Nanobody design against a phasin family protein

The target is a phasin family protein, or possibly one domain of it, from the Rhizobium/Agrobacterium group.

Target sequence: MDWNNILTKQADTARRAVQSVPRILSHPALSFDQCTRLLTEITSTRFKLDMIQARIVAEGAPLSFTTVAAQLGQIWAELSNATAQRLKAFDEPIAA

Starting nanobody, numbered sequentially like the target: EVQLVESGGGLVQAGGSLRLSCVASGISISSDVLAWYRQPPGNERDWVATIWLSITNYADSVKGRFTVSRDNAKNTLYLQMNSLEPEDTATYYCWDANNAIWGQGTLVTVSS

The two are predicted to dock like this:
């Protein structure tokens, strides 16, 4: 496996997501369905990174690759948390 | 009570600068997705900028002139507005996406 190439592609995806996801979440007209689909996409990506990390270990690849995969996973965990908190606002809106 | 309160608006000459503040109370905004919107007279609210952690995004019309930032210790969102133009005249609102709450707005008037 070319873990450098795989993780570079995952890093590019994460970089794009940290720019786009907060912008999407900041839209007042974001629907419950749109927010749910976004959370589903983020969850799928987190699962993919868990599988990548497990494969790095199973193949005996350098531990530096697992460190990179874990750092990327933390970014997606933060995006997941922001999206989930936005989703909760549909259940309990706060009047201003 | 959960509130967002904007301040710092006023009358300024074209080419001037203003810094808007949005103070949050009753909630912590340190990890929230926060945005500035503006409503020009007689128009709908338009997106200006978004900040999440250290990640920022700007509308094309304000890129290079406006800077959004956050001071977590003061629970305050800022908008630094430079090189102001008459087209920037609007009521500016802060928005916390996580809590779905608007501030009351602060008026910015840019004269020629």
């Amino acid at each position: 496996m070319d873990w450098n190439n795989i993780l570079t592609k995952q890093a590019d995806t994460a970089r794009r997501a940290v720019q786009s996801v907060p912008r999407i979440l900041s839209h007042p007209a974001l629907s419950f369905d749109q927010c749910t689909r976004l959370l589903t996409e983020i969850t799928s990506t987190r699962f993919k990174l868990d599988m990548i990390q497990a494969r790095i270990v199973a193949e005996g690849a350098p531990l530096s690759f697992t460190t990179v995969a874990a750092q990327l996973g933390q970014i997606w965990a933060e995006l997941s948390n922001a999206t989930a908190q936005r989703l909760k606002a549909f259940d309990e809106p706060i009047a201003a | 009570e959960v509130q967002l309160v904007e301040s710092g608006g006023g009358l300024v000459q074209a080419g001037g600068s203003l810094r808007l503040s949005c103070v949050a109370s009753g909630i912590s905004i340190s990890s929230d997705v926060l945005a500035w919107y503006r409503q020009p007279p007689g128009n709908e609210r338009d997106w200006v900028a978004t900040i999440w952690l250290s990640i920022t995004n700007y509308a094309d019309s304000v890129k290079g002139r406006f800077t959004v930032s956050r001071d977590n210790a003061k629970n305050t969102l800022y908008l630094q507005m430079n090189s102001l133009e008459p087209e920037d005249t609007a009521t500016y609102y802060c928005w916390d996406a996580n809590n779905a709450i608007w501030g009351q707005g602060t008026l910015v008037t840019v004269s020629s």

All structures and binding outcomes here are computed predictions, and none comes from an experiment.

Step 1. The reference, meaning the best design so far, is initially the starting nanobody. Its D32, in CDR1, grazes target Q85. What is the binding outcome of D32→Q? Prediction: No meaningful shift. Glutamine also just brushes Q85, suggesting that the negative charge is dispensable. D32 stays.

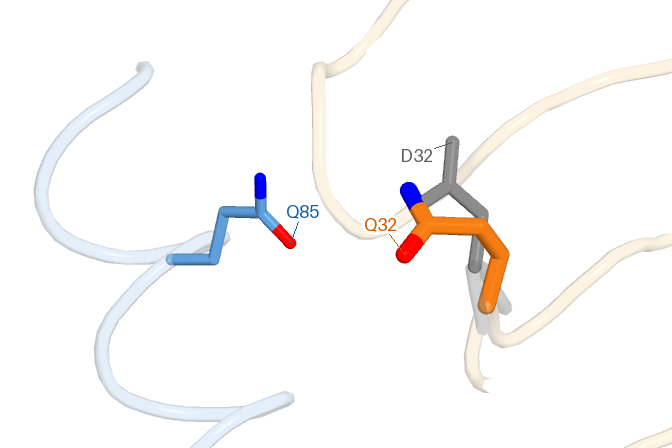
D32→Q beside target Q85, with the old side chain gray, the new one orange and target residues blue. Dashes in these pictures mark polar contacts in a single prediction; the text follows the consensus of the predictions, so the two can differ.

Step 2. In the binder's CDR3, the backbone of A97 hydrogen-bonds to target R86. True or false: with A97→G, the binder no longer binds as well as the reference. Prediction: True, it binds far less well. No reliable binding arrangement emerges. Glycine keeps the backbone atoms, but its flexibility may loosen the loop that presents them.

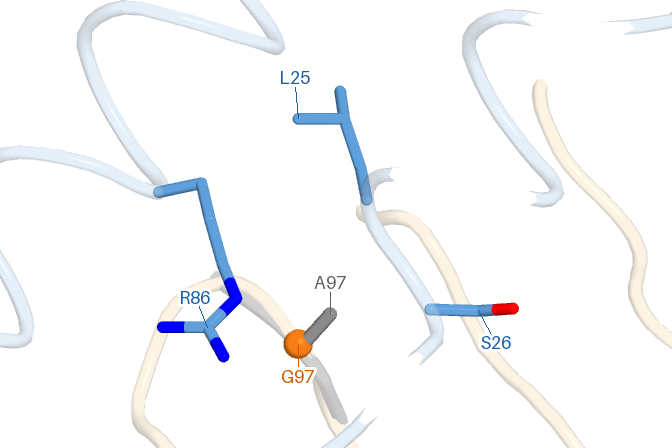
A97→G laid onto the reference pose, with target L25, S26 and R86.

Step 3. The binder retains A97 and its backbone bond to target R86. Is the A97→N variant better, worse or the same for binding? Prediction: Much worse. Its placement on the target is uncertain. Asparagine offers polar groups but may be too bulky for this spot.

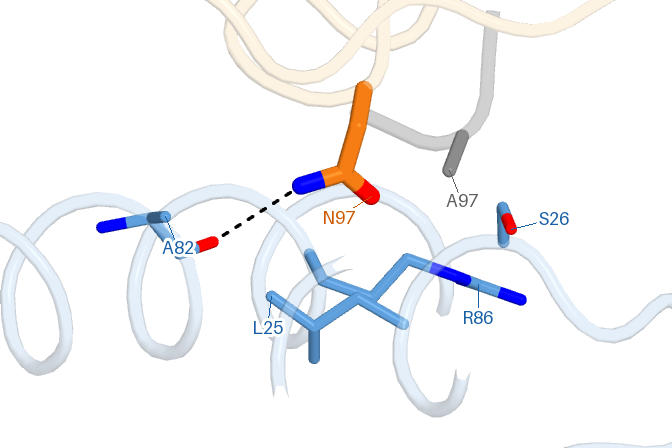
A97→N with target L25, S26, A82 and R86.

Step 4. Binder I101, in CDR3, lightly touches target I94 and A95. Is the I101→V variant a stronger or weaker binder than the reference? Prediction: Neither, it is about on par. The shorter valine makes no lasting target contact, so that light touch probably contributes little. I101 stays.

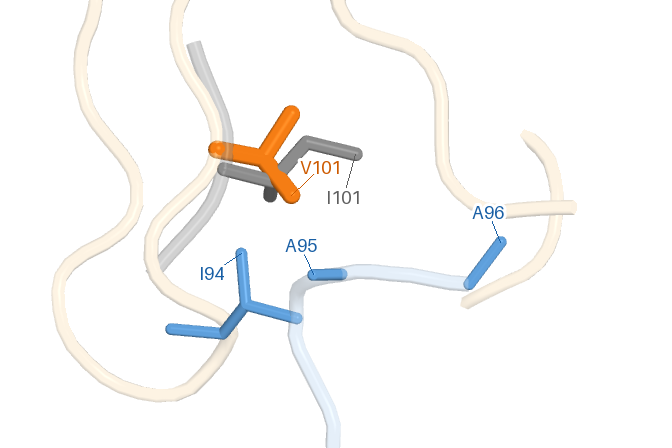
I101→V with target I94, A95 and A96.

Step 5. Binder A35, assigned to CDR1, only just reaches target S26. What does A35→Q do to binding? Prediction: A large reduction. The model finds no convincing complex. Several binder residues already surround S26, and a long polar side chain probably crowds them.

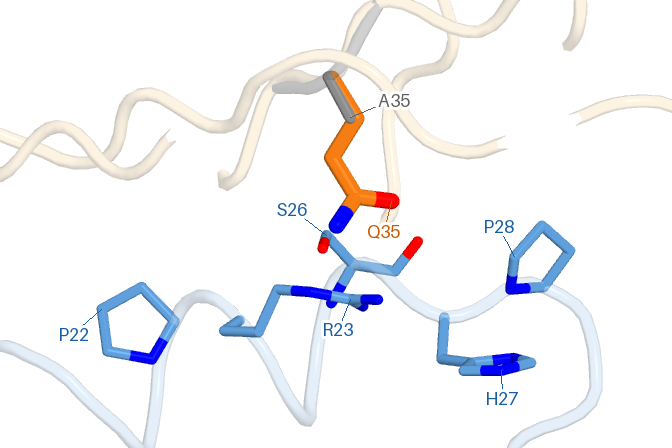
A35→Q laid onto the reference pose, with target P22, R23, S26, H27 and P28.

Step 6. In the binder's CDR2, I55 rests against V18 and Q19 on a target helix. True or false: I55→L leaves the binder less able to bind than the reference. Prediction: True, by a wide margin. The variant has no dependable pose. Leucine is equally hydrophobic but branches farther from the backbone, so shape appears to matter.

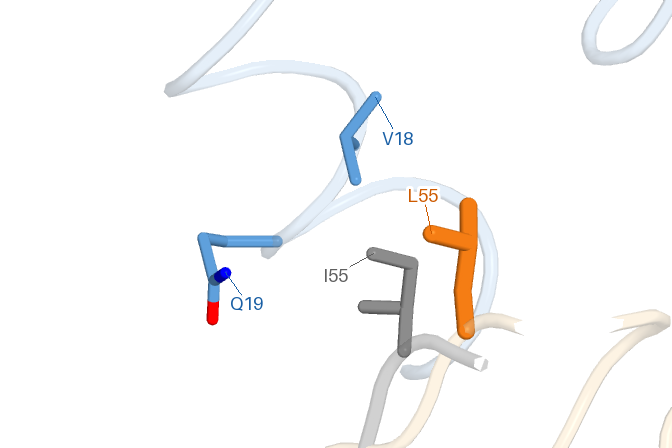
I55→L with target V18 and Q19.

Step 7. Binder L53, also in CDR2, skims target E78. Does L53→K make binding better, worse or the same? Prediction: Far worse. Although lysine could in principle pair with glutamate, no trustworthy pose results. The faint original contact does not explain so large a loss.

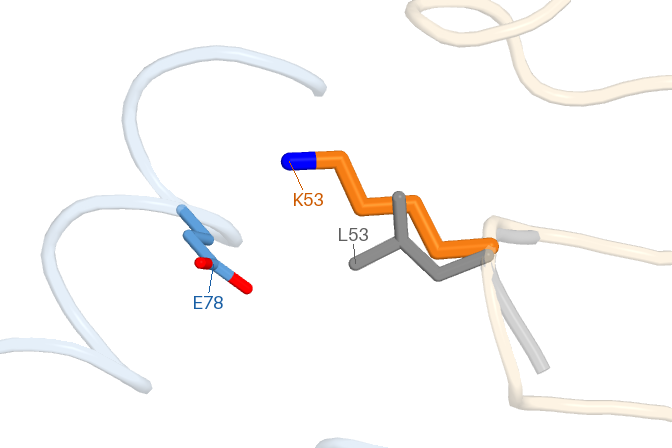
L53→K laid onto the reference pose, with target E78.

Step 8. Binder I55 still lies against target V18 and Q19. Does I55→T give a stronger or weaker binder? Prediction: Weaker. The binder's position is uncertain. Threonine branches where isoleucine does, but its hydroxyl may be a poor partner for the nonpolar V18.

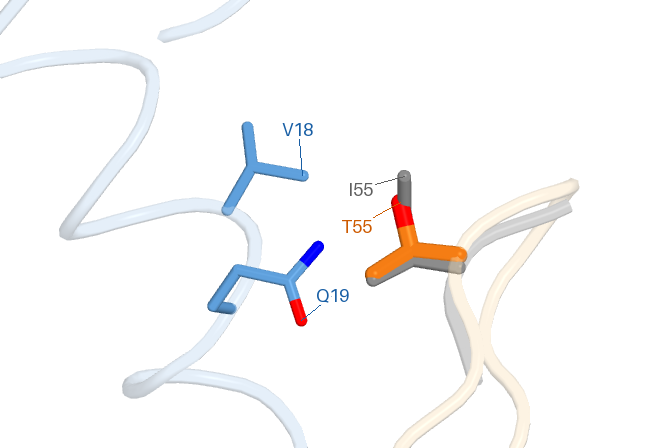
I55→T with target V18 and Q19.

Step 9. Binder S31, in CDR1, has no consistent contact with the target. What is the binding outcome of S31→R? Prediction: An improvement. Arginine forms a salt bridge with target E78, and binder N98 now packs against target Q85. A long, positive side chain near an acidic residue plausibly accounts for the gain. This variant becomes the reference.

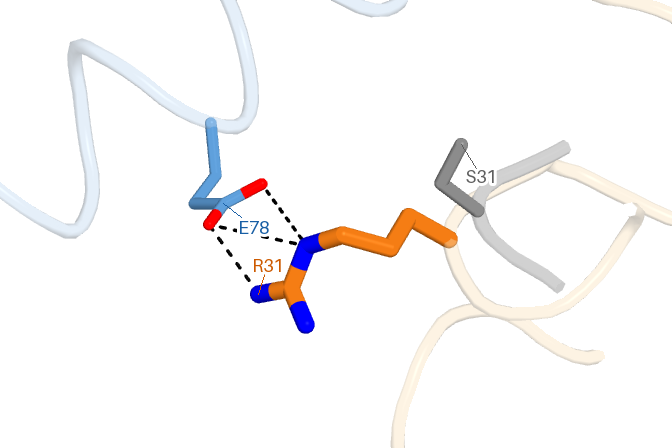
S31→R with target E78.

Step 10. Next to the new arginine, binder D32 grazes target Q85. True or false: with D32→Y, binding falls below that of the reference. Prediction: False, it binds about as well. Tyrosine also makes only glancing contact with Q85, so its ring seems to find nothing more to grip. D32 stays.

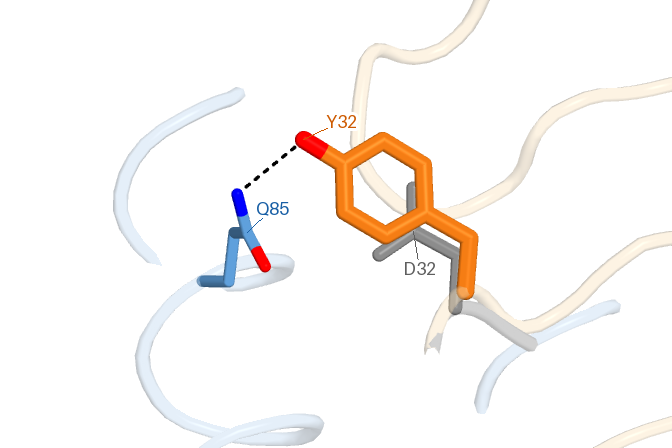
D32→Y with target Q85.

Step 11. Binder A35 is in marginal contact with target S26. Is the A35→V variant better, worse or the same for binding? Prediction: Better. Valine packs against S26, probably filling a small gap without glutamine's length. The gain comes even though binder V33 and T50 stop packing on S26 and binder N57 loses its hydrogen bond to the target's Q19 backbone. V35 joins R31 in the reference.

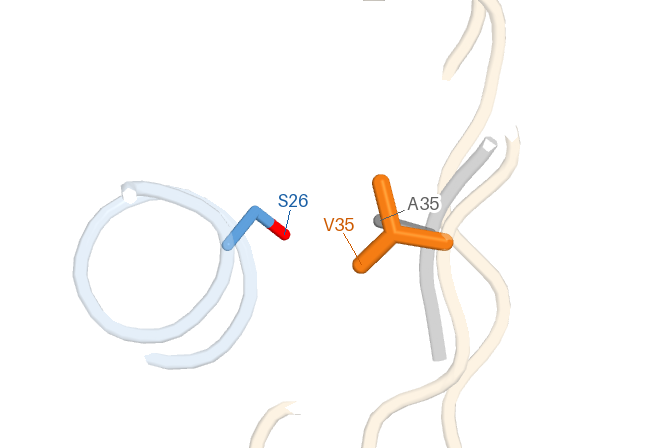
A35→V with target S26.

Step 12. In this reference, binder I55 packs against target V18 alone. Is the I55→V variant a stronger or weaker binder? Prediction: Neither, the two are roughly level. Valine contacts both V18 and Q19. It keeps the early branch that leucine lacks and avoids threonine's hydroxyl, which may explain the tolerance, though those two were tried on an earlier design. I55 stays.

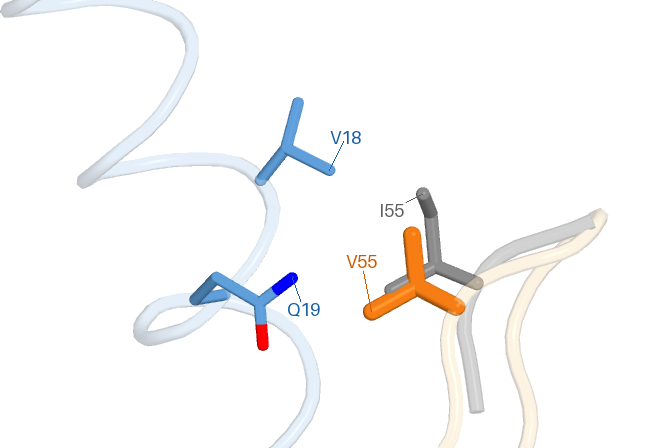
I55→V with target V18 and Q19.

Step 13. Binder W95, in CDR3, spreads across target S26, H27, P28 and R86. How does W95→H affect binding? Prediction: A large reduction. Histidine merely brushes S26. Binder A97 gains packing on that serine, but binder T50 loses its hydrogen bond to it. The smaller, more polar ring apparently cannot cover the surface that tryptophan does.

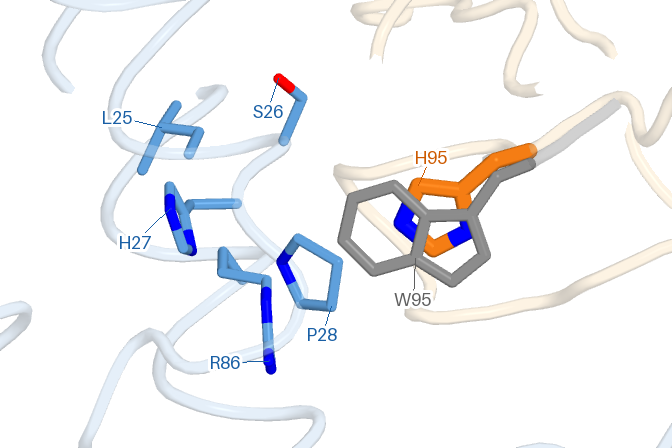
W95→H with target L25, S26, H27, P28 and R86.

Step 14. Binder V35 sits against target S26. True or false: with V35→Y, the binder no longer matches the reference. Prediction: True, it binds much less well. No credible pose is found. Together with the glutamine result, this suggests room for a small branched side chain and little more.

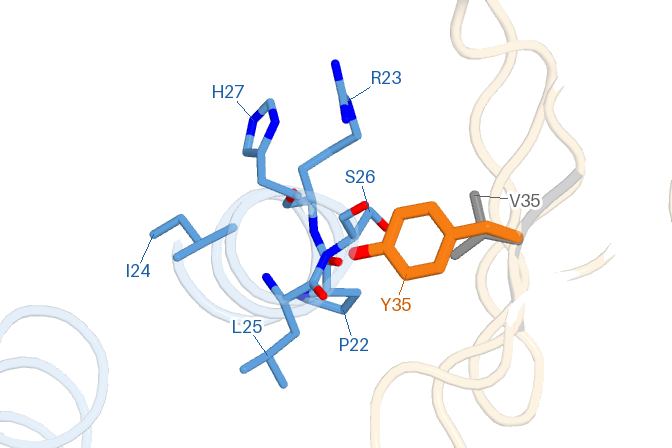
V35→Y laid onto the reference pose, with target residues P22 through H27.

Step 15. Binder D32 still makes only faint contact with target Q85. Is binding better, worse or the same with D32→S? Prediction: Much worse. Serine has no stable target contact, but losing so light a touch hardly explains the drop. Since glutamine and tyrosine are tolerated in earlier designs, serine may be too small to support the loop.

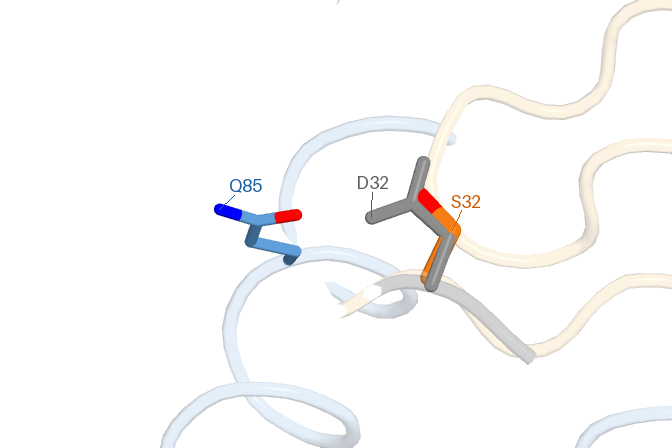
D32→S with target Q85.

Step 16. Binder R31 forms a salt bridge with target E78. Does R31→K give a stronger or weaker binder? Prediction: Neither, it is comparable. Lysine only skirts E78, so a positive charge nearby may matter more than a close salt bridge. R31 stays.

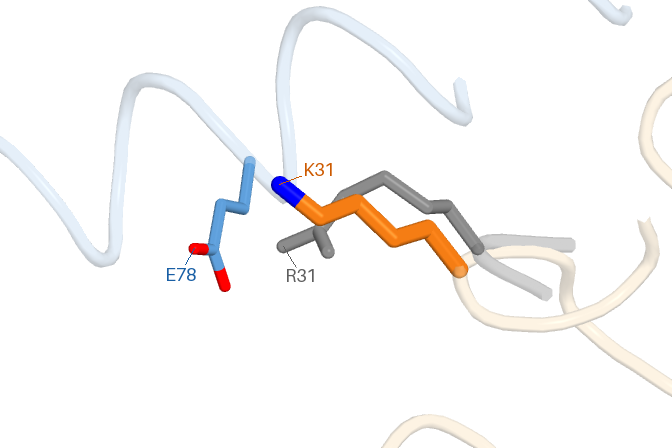
R31→K with target E78.

Step 17. Binder T50, in CDR2, packs against target P22 and hydrogen-bonds to target S26. What is the binding outcome of T50→W? Prediction: A large reduction. The model cannot place the variant with confidence. Tryptophan removes the hydroxyl and probably adds more bulk than fits against the helix.

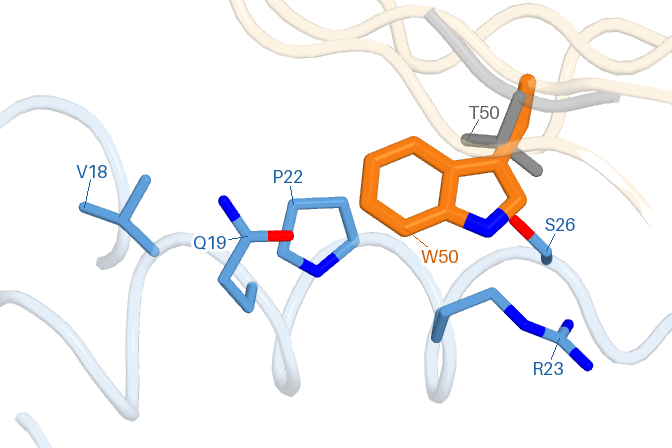
T50→W laid onto the reference pose, with target V18, Q19, P22, R23 and S26.

Step 18. Binder A97 now packs against target L25. True or false: with A97→S, the binder no longer binds as well as the reference. Prediction: False, it binds better. Serine keeps that packing and hydrogen-bonds to both the L25 backbone and target R86. It likely adds polar bonding without asparagine's bulk or glycine's flexibility. This variant becomes the reference.

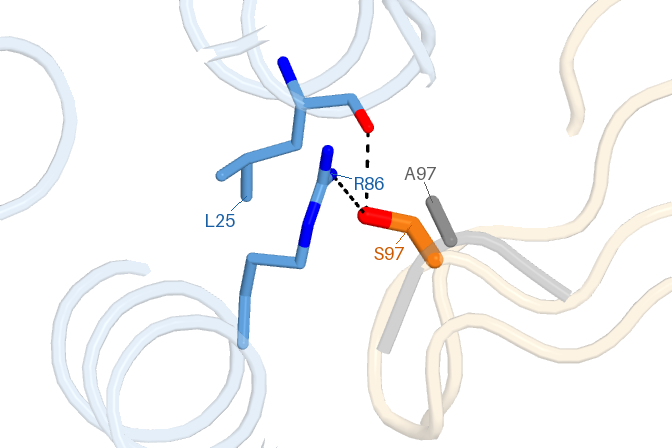
A97→S with target L25 and R86.

The best design carries S31→R, A35→V and A97→S. It is predicted to bind far better than the starting nanobody, with a confidently modelled interface.

Final sequence: EVQLVESGGGLVQAGGSLRLSCVASGISISRDVLVWYRQPPGNERDWVATIWLSITNYADSVKGRFTVSRDNAKNTLYLQMNSLEPEDTATYYCWDSNNAIWGQGTLVTVSS

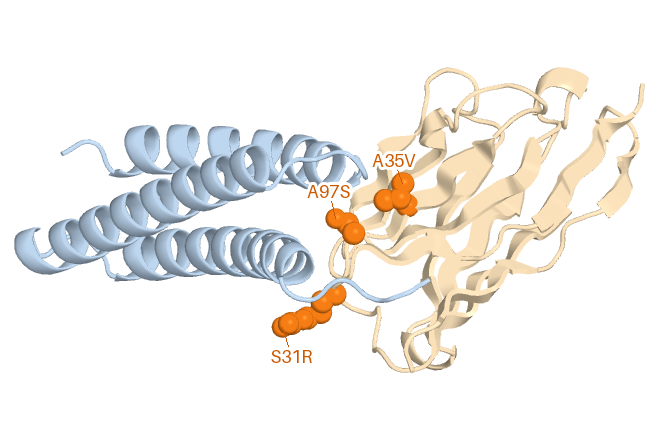
The whole final complex, with the target pale blue, the binder pale orange and the side chains that differ from the start as orange spheres.

What does this target want from a binder? The predictions favor a close fit around target P22, L25, S26 and P28. On the binder, that means a broad aromatic ring at 95, a compact valine at 35, a threonine at 50 to hydrogen-bond with S26, and a serine at 97 to link L25 and R86. Binder position 55 suits isoleucine or valine against target V18. Position 31 suits arginine or lysine near target E78, although the salt bridge is not among the final model's main contacts.

Untested binder residues also carry the modelled interface. V33 and W52 cover target P22, W47 lies against target R23, and Y37 and W102 meet target P28. N57 and N98 hydrogen-bond to target Q19 and Q85, respectively.

In the binder, the predictions argue against long or bulky side chains at 35, tryptophan at 50, histidine at 95, glycine or asparagine at 97, and leucine or threonine at 55. They also disfavor serine at 32 and lysine at 53, showing that a residue with little target contact is not necessarily free to change.